The target was the nucleoid-associated protein H0W05_06440, from a member of the Terrabacteria group. Its binding site ran along helices rich in methionine, leucine and glutamine, and included a central loop and a leucine-rich tail.

Target sequence: MPKQPNVNQMLKQVQQMQADMMKAQEELNAEVVEASAGGGMVTVKVSGGLEVREVVIDPQAVDPEDLELLQDMVLAATNEAIRSAQELASKRMSAASGGLDQLTGPGGPLGGLGLPGA

The starting design was a 74-residue minibinder that met this site with two helices: SINRMQRRFIRYFRRANREINRRLDRLTRAVDAAGDPTDEQDDAQLAELFAIIELIIDANDAFDAYVASPDDLN

The predicted pose of the binder on its target:
Amino acid sequence: MPKQPNVNQMLKQVQQMQADMMKAQEELNAEVVEASAGGGMVTVKVSGGLEVREVVIDPQAVDPEDLELLQDMVLAATNEAIRSAQELASKRMSAASGGLDQLTGPGGPLGGLGLPGA
Amino acid sequence: SINRMQRRFIRYFRRANREINRRLDRLTRAVDAAGDPTDEQDDAQLAELFAIIELIIDANDAFDAYVASPDDLN
């Protein structure tokens, strides 16, 4: 008689968790956040998967005698867009993977990989 | 380039998820086919499930590390 967790029940839970995590990843790749600097002169768009999708520069932002200003605006917009995308990605994956901590954490049924918790 | 490195990470996650799903499907068929498993079958099925969970943990940890450390465009 097996004294271990029921494999079929655990398998179904793992399947659902994996599906939820994959769905969150797919939704993140489709979602875009943006940030701007210089009052809108530079806009950067980043996906929830942290792919920079677009950089839009208003021609009025370009002064060939002051490229440092443009560089500062691109840097600012890019860093802010990435920060917003990181926040989105972290929030979505935490919601989708909460069950993993319950299964594998101390005292959980699979705690310590290969040994179920008490 | 930054975009090339990002595409490499995305391909890694897709490959990991495909392997996880393939092994989950194979395990599901083995569980269904066994019906009332012997102790040996039960142990083998549980070992495979733990191996799959470890792959999920590894993929999730890689995603968390990727999200926490985006490359700069400088």
């Amino acid at each position: 008689m097996p004294k271990q967790p029921n494999v079929n029940q655990m398998l179904k839970q793992v399947q659902q968790m994996q599906a939820d995590m994959m769905k969150a990843q797919e939704e993140l790749n489709a979602e875009v956040v943006e940030a701007s600097a210089g009052g809108g002169m530079v806009t950067v768009k980043v996906s929830g998967g942290l792919e920079v999708r677009e950089v839009v520069i208003d021609p009025q932002a370009v002064d060939p005698e002051d490229l440092e200003l443009l560089q500062d605006m691109v840097l600012a917009a890019t860093n802010e867009a990435i920060r917003s995308a990181q926040e989105l990605a972290s929030k979505r994956m935490s919601a989708a993977s909460g069950g993993l901590d319950q299964l594998t954490g101390p005292g959980g049924p699979l705690g310590g990989l290969g040994l179920p918790g008490a | 380039s930054i975009n090339r490195m990002q595409r490499r990470f995305i391909r890694y996650f897709r490959r990991a998820n495909r392997e996880i799903n393939r092994r989950l499907d194979r395990l599901t068929r083995a569980v269904d086919a066994a019906g009332d498993p012997t102790d040996e079958q039960d142990d083998a099925q549980l070992a495979e499930l733990f191996a799959i969970i470890e792959l999920i943990i590894d993929a999730n940890d890689a995603f968390d590390a990727y999200v926490a450390s985006p490359d700069d465009l400088n």

All structures and effects on binding came from computational prediction, and none was measured.

The first variant, F50I, replaced a phenylalanine on the binder's second helix that rested against L110 in the target's tail. It was predicted to bind more tightly and became the baseline, the design on which further substitutions were made. The isoleucine lay against target L113 instead, and binder E54 gained contact with target L115. The smaller, branched side chain may have let the tail settle more closely along the helix.

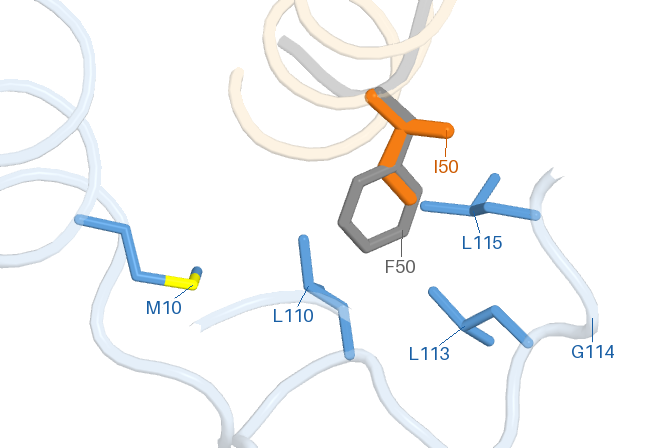
F50I, with the old side chain in gray, the new one in orange, and target residues including L110, L113 and L115 in blue. Throughout, dashed lines are the polar contacts of just the one model drawn; the discussion ignores those that don't recur across predictions.

On the first helix, I20L exchanged an isoleucine touching target Q18 for its isomer. Predicted binding was about the same, and the baseline kept isoleucine. Leucine also touched Q18, although binder N21 lost its hydrogen bond to that residue. The contact appeared to tolerate either branching pattern.

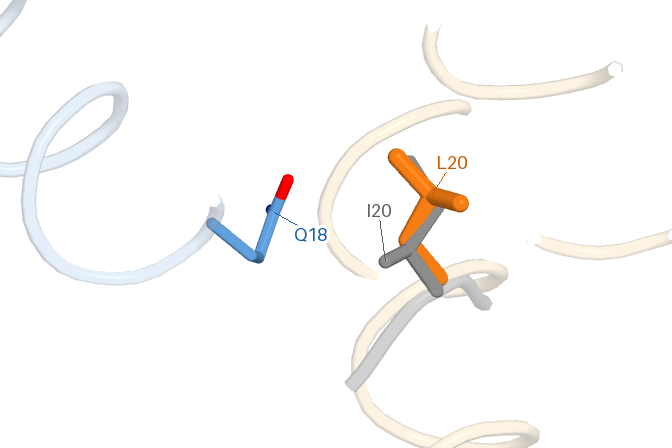
I20L beside target Q18.

N60L put leucine in place of a second-helix asparagine that lay against target M21. This substitution was expected to enhance affinity and was carried forward. Leucine held on to M21 and also reached target M93, S97 and A118. A flexible aliphatic side chain probably suited the space between the methionines better than a polar amide, which is costly to bury without a hydrogen-bond partner.

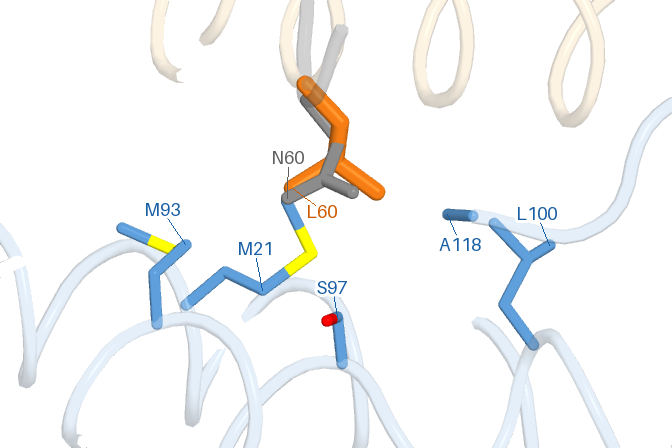
N60L among target M21, M93, S97 and A118.

I57K and L73V were tested together. Binder I57 had contacted target L100 and P116, while L73, in the binder's terminal loop, had no stable partner on the target. Expected affinity hardly moved, and neither was kept. Lysine preserved the isoleucine's contacts and added a hydrogen bond to the P116 backbone, and V73 remained unengaged. The hydrocarbon stem of lysine may have stood in for isoleucine.

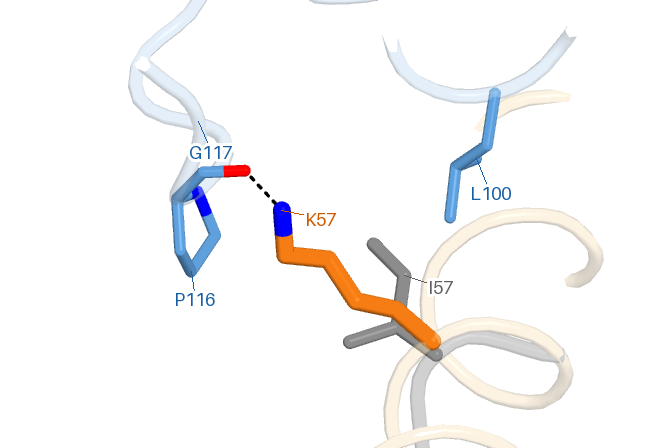
I57K with target L100, P116 and G117.

F13Y and F63L altered a pair of binder phenylalanines, F13 against target Q25 and F63 against target A89 and M93. The variant was predicted to bind more weakly and was set aside. Y13 only grazed Q25 and M93. L63 retained the old partners, touched target S90 and formed a backbone hydrogen bond to target Q86. Other contacts appeared, including binder F9 with target L50, but binder N17 lost its hydrogen bonds to target Q18 and Q25 and its contact with M22. The binder seemed to have shifted at the expense of the middle of its first helix, though neither substitution could be blamed alone.

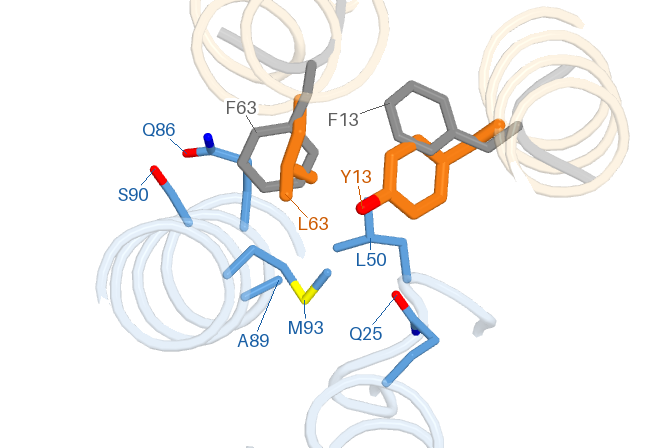
F13Y and F63L, with the old binder laid onto the new pose, near target Q25, Q86, A89, S90 and M93.

L24R placed a charge on the first helix, where leucine had nestled against target V14, Q15 and Q18. It was expected to reduce affinity sharply, so leucine stayed. Arginine still reached the glutamines but no longer V14, and binder N17 lost its hold on target M22 and Q25. A long, charged side chain was probably a poor fit for this partly buried spot and disturbed the packing farther along the helix.

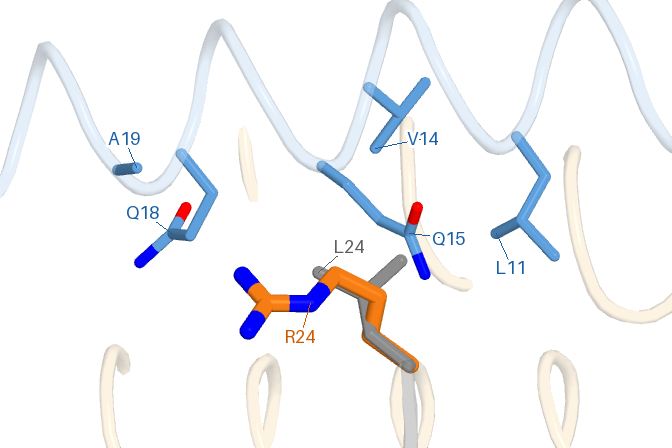
L24R facing target V14, Q15 and Q18.

Another variant combined N17I with V67D. Binder N17 had hydrogen-bonded to target Q18 and Q25 and touched M22, while binder V67 had rested on target Q86 and A89, with a backbone hydrogen bond to Q86. Predicted binding was weaker, and the pair was dropped. I17 kept only M22, and D67 touched Q86 without the hydrogen bond. Binder Y66 also lost its bond to the backbone of target G49, and new contacts near the binder's N-terminus apparently did not compensate. The loss of polar bonding at position 17, a carboxylate in place of nonpolar packing at 67, or both could have been responsible.

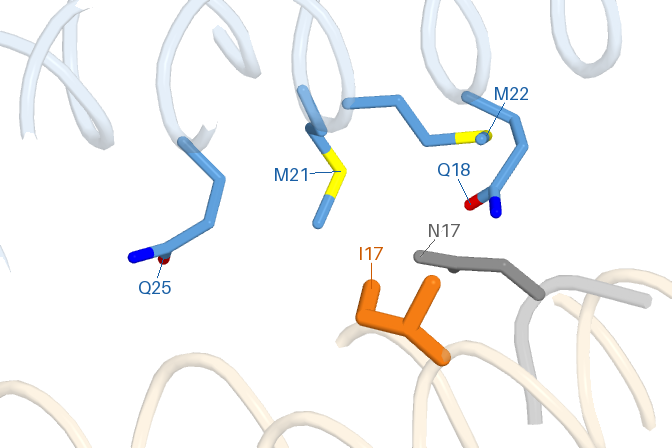
N17I with target Q18, M21, M22 and Q25.

N17H changed that asparagine alone, again at its contacts with target Q18, M22 and Q25. Affinity was predicted to stay level, and the baseline retained asparagine. Histidine hydrogen-bonded to Q18 and lay against target Q18, M21 and M22, while binder F13 reached target M93. The added packing may have offset the missing bond to Q25.

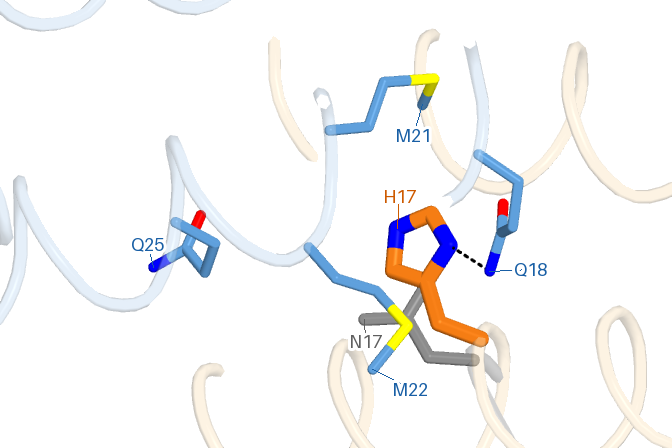
N17H with target Q18, M21, M22 and Q25.

Near the end of the first helix, T28E and V31I replaced a threonine hydrogen-bonded to target Q15 and a valine touching target N8 and L11. Together they made no clear difference to computed binding and were not adopted. Glutamate kept the Q15 bond and picked up L11, isoleucine contacted target V7 and N8, and binder L49 lost L11. The contacts seemed to have been redistributed with little net gain.

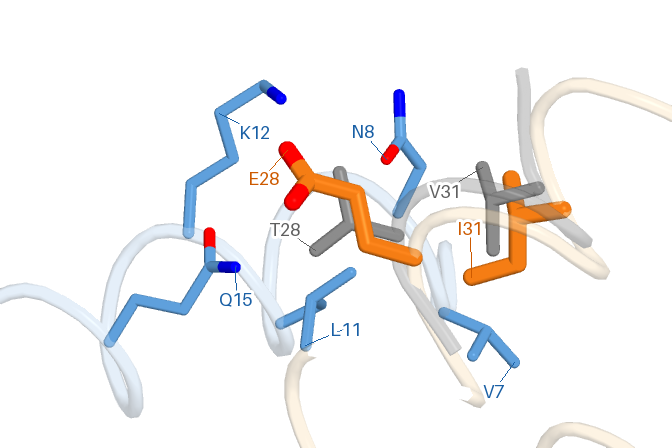
T28E and V31I along target V7, N8, L11 and Q15.

L60F introduced an aromatic ring where the binder's leucine met target M21, M93, S97 and A118. This variant was predicted to bind more weakly, and L60 remained. Phenylalanine kept the methionines and serine but lost A118. Since leucine had also outperformed asparagine, the pocket appeared to prefer a nonpolar side chain of moderate size.

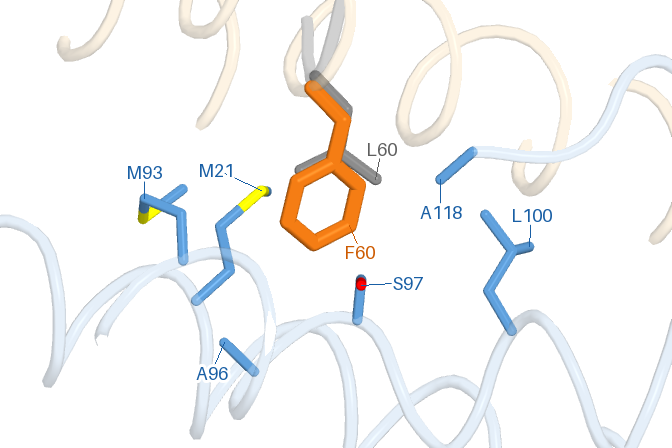
L60F among target M21, M93, S97 and A118.

F13M and F63Y returned to the binder phenylalanines that touched target Q25 and target A89 and M93, respectively. Expected affinity was essentially unchanged, as was the baseline. Methionine only brushed Q25, and tyrosine contacted M93 without A89. Keeping an aromatic ring against M93 may have been sufficient, although the separate effects were unresolved.

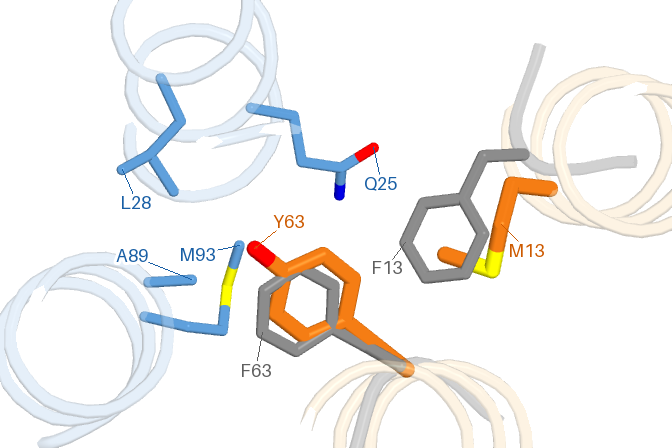
F13M and F63Y near target Q25, L28, A89 and M93.

Q6A and I10R lay early in the first helix, where Q6 had only skimmed target L50 and E51, and I10 had made no lasting contact. The pair was predicted to bind more tightly and entered the baseline. Alanine sat against E51. R10 formed a salt bridge with E51, touched target N29 and made a backbone hydrogen bond to target Q25, though it also approached the positive charge of target R53. Binder R7 now paired with E51 too, and binder N3 contacted E51 and bonded to the backbone of target V52. Hydrogen bonds from binder N17 to Q25 and from binder Y66 to target G49 were lost. Charge pairing and a closer approach to the loop probably outweighed those losses, but the credit could not be divided between the substitutions.

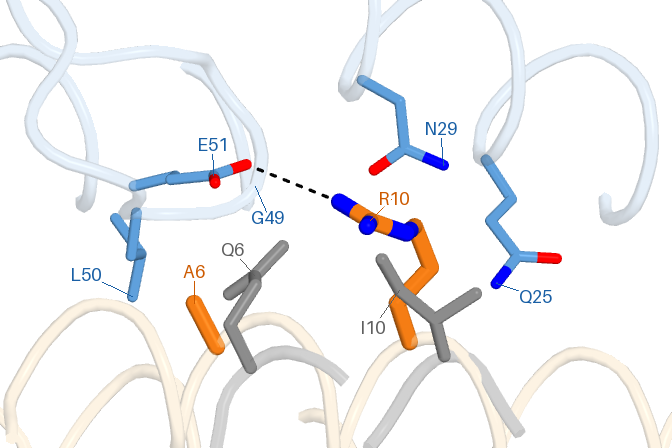
Q6A and I10R beside target Q25, N29, L50 and E51.

F13L removed a binder ring that by then touched both Q25 and M93 of the target. The prediction was for similar affinity, so phenylalanine was retained. Leucine contacted only Q25. Binder N17 and N21 gained hydrogen bonds to target Q25 and Q18, respectively, while binder R10 let go of target Q25 and N29, and binder R14 lost a salt bridge with target E26. These gains and losses may have roughly cancelled.

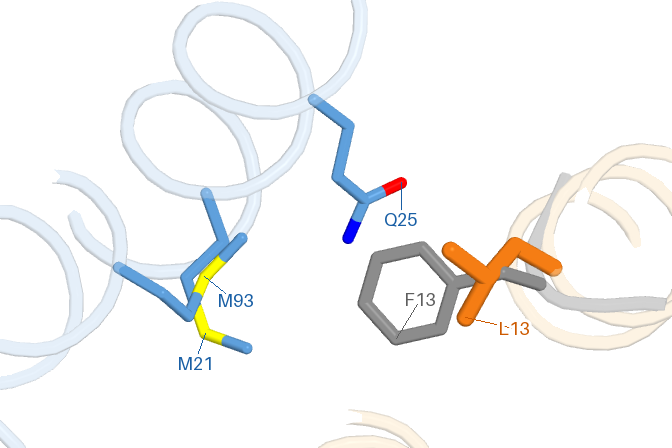
F13L with target M21, Q25 and M93.

F63I replaced the second-helix ring that spanned target L28, A89 and M93. The substitution was expected to reduce affinity and was not kept. Isoleucine reached only M93. Despite some new contacts elsewhere, binder R7 lost its salt bridge with target E51, and binder R10 parted from target Q25 and N29. Together with the leucine and tyrosine variants, this suggested that position 63 needed the breadth of an aromatic ring.

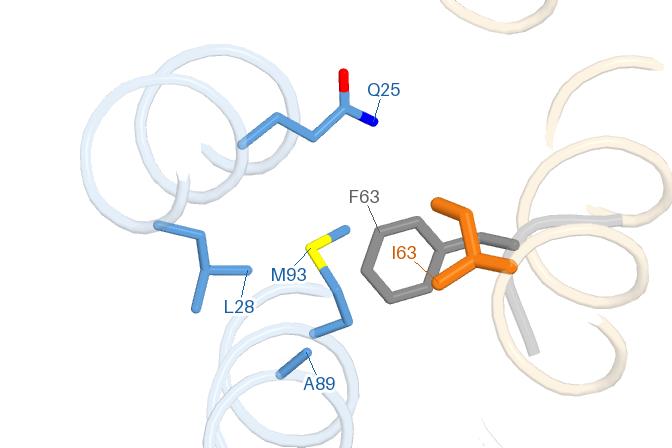
F63I with target L28, A89 and M93.

D43N neutralized a second-helix aspartate that had hydrogen-bonded to target Q4. Modelled binding was neither tighter nor weaker, and aspartate stayed. Asparagine made no persistent target contact, which implied that this bond at the edge of the interface contributed little.

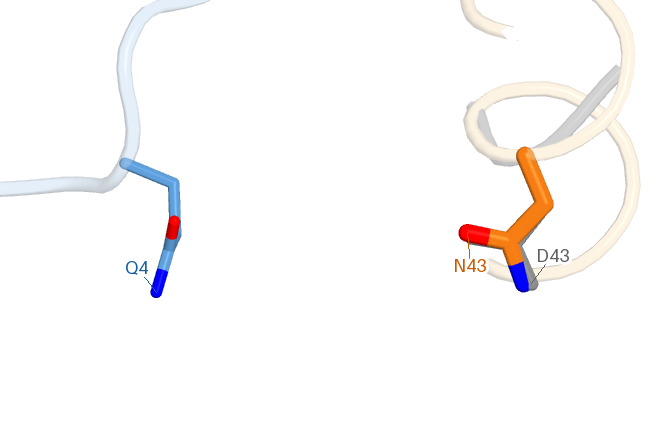
D43N near target Q4.

I57F enlarged the binder side chain lying against target L100 and P116. It left predicted affinity about where it was and was not carried forward. The ring kept those partners and added target T104 and G117, while binder I50 gained target L110. The contacts did not explain why the broader packing brought no benefit.

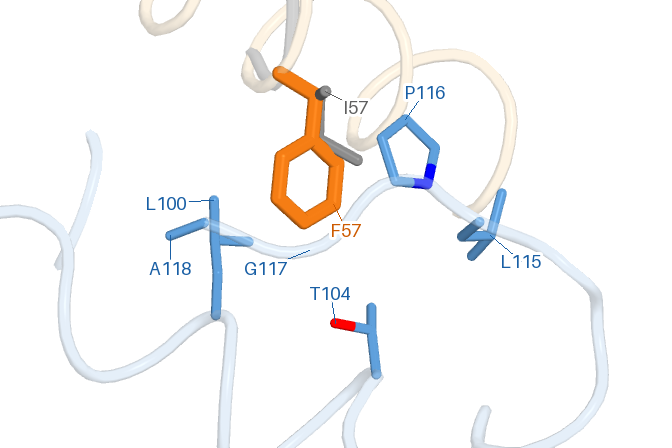
I57F against target L100, T104, P116 and G117.

The best design overall carried Q6A, I10R, F50I and N60L, and was predicted to bind far more tightly than the start, with a confidently modelled interface.

Final sequence: SINRMARRFRRYFRRANREINRRLDRLTRAVDAAGDPTDEQDDAQLAELIAIIELIIDALDAFDAYVASPDDLN

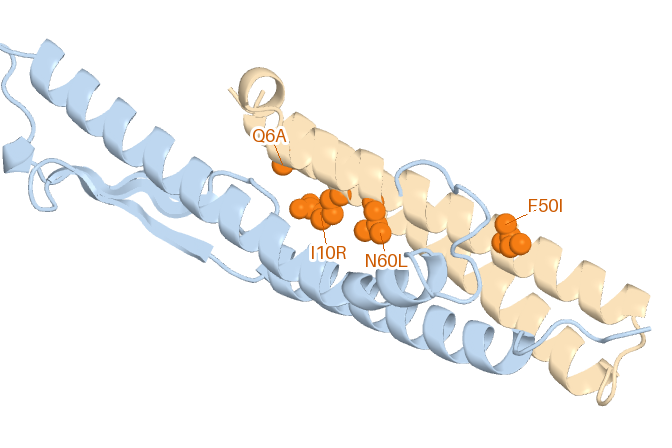
The whole final complex, with the target in pale blue, the binder in pale orange, and the side chains changed by Q6A, I10R, F50I and N60L as orange spheres.

Overall, the predictions favored a binder with well-fitted nonpolar side chains along the target's helices. The clearest preferences were leucine at binder position 24 against target V14, leucine at 60 between target M21 and M93, and an aromatic ring at 63 against M93. Toward the target's tail, isoleucine was preferred to phenylalanine at binder position 50. Binder L27, L46, L49, I53 and I56 completed the nonpolar face but were never varied.

Around that core, the predictions favored alanine at binder position 6 together with arginine at 10 beside target E51. They were also consistent with keeping a hydrogen-bonding residue at 17, facing target Q18, and valine at 67, although these features were only removed together. Binder positions 13, 20, 28, 31, 43 and 57 accepted alternatives without a clear gain. The changes to avoid were arginine at 24 above all, then asparagine or phenylalanine at 60, an aliphatic residue at 63, and the combination of N17I and V67D.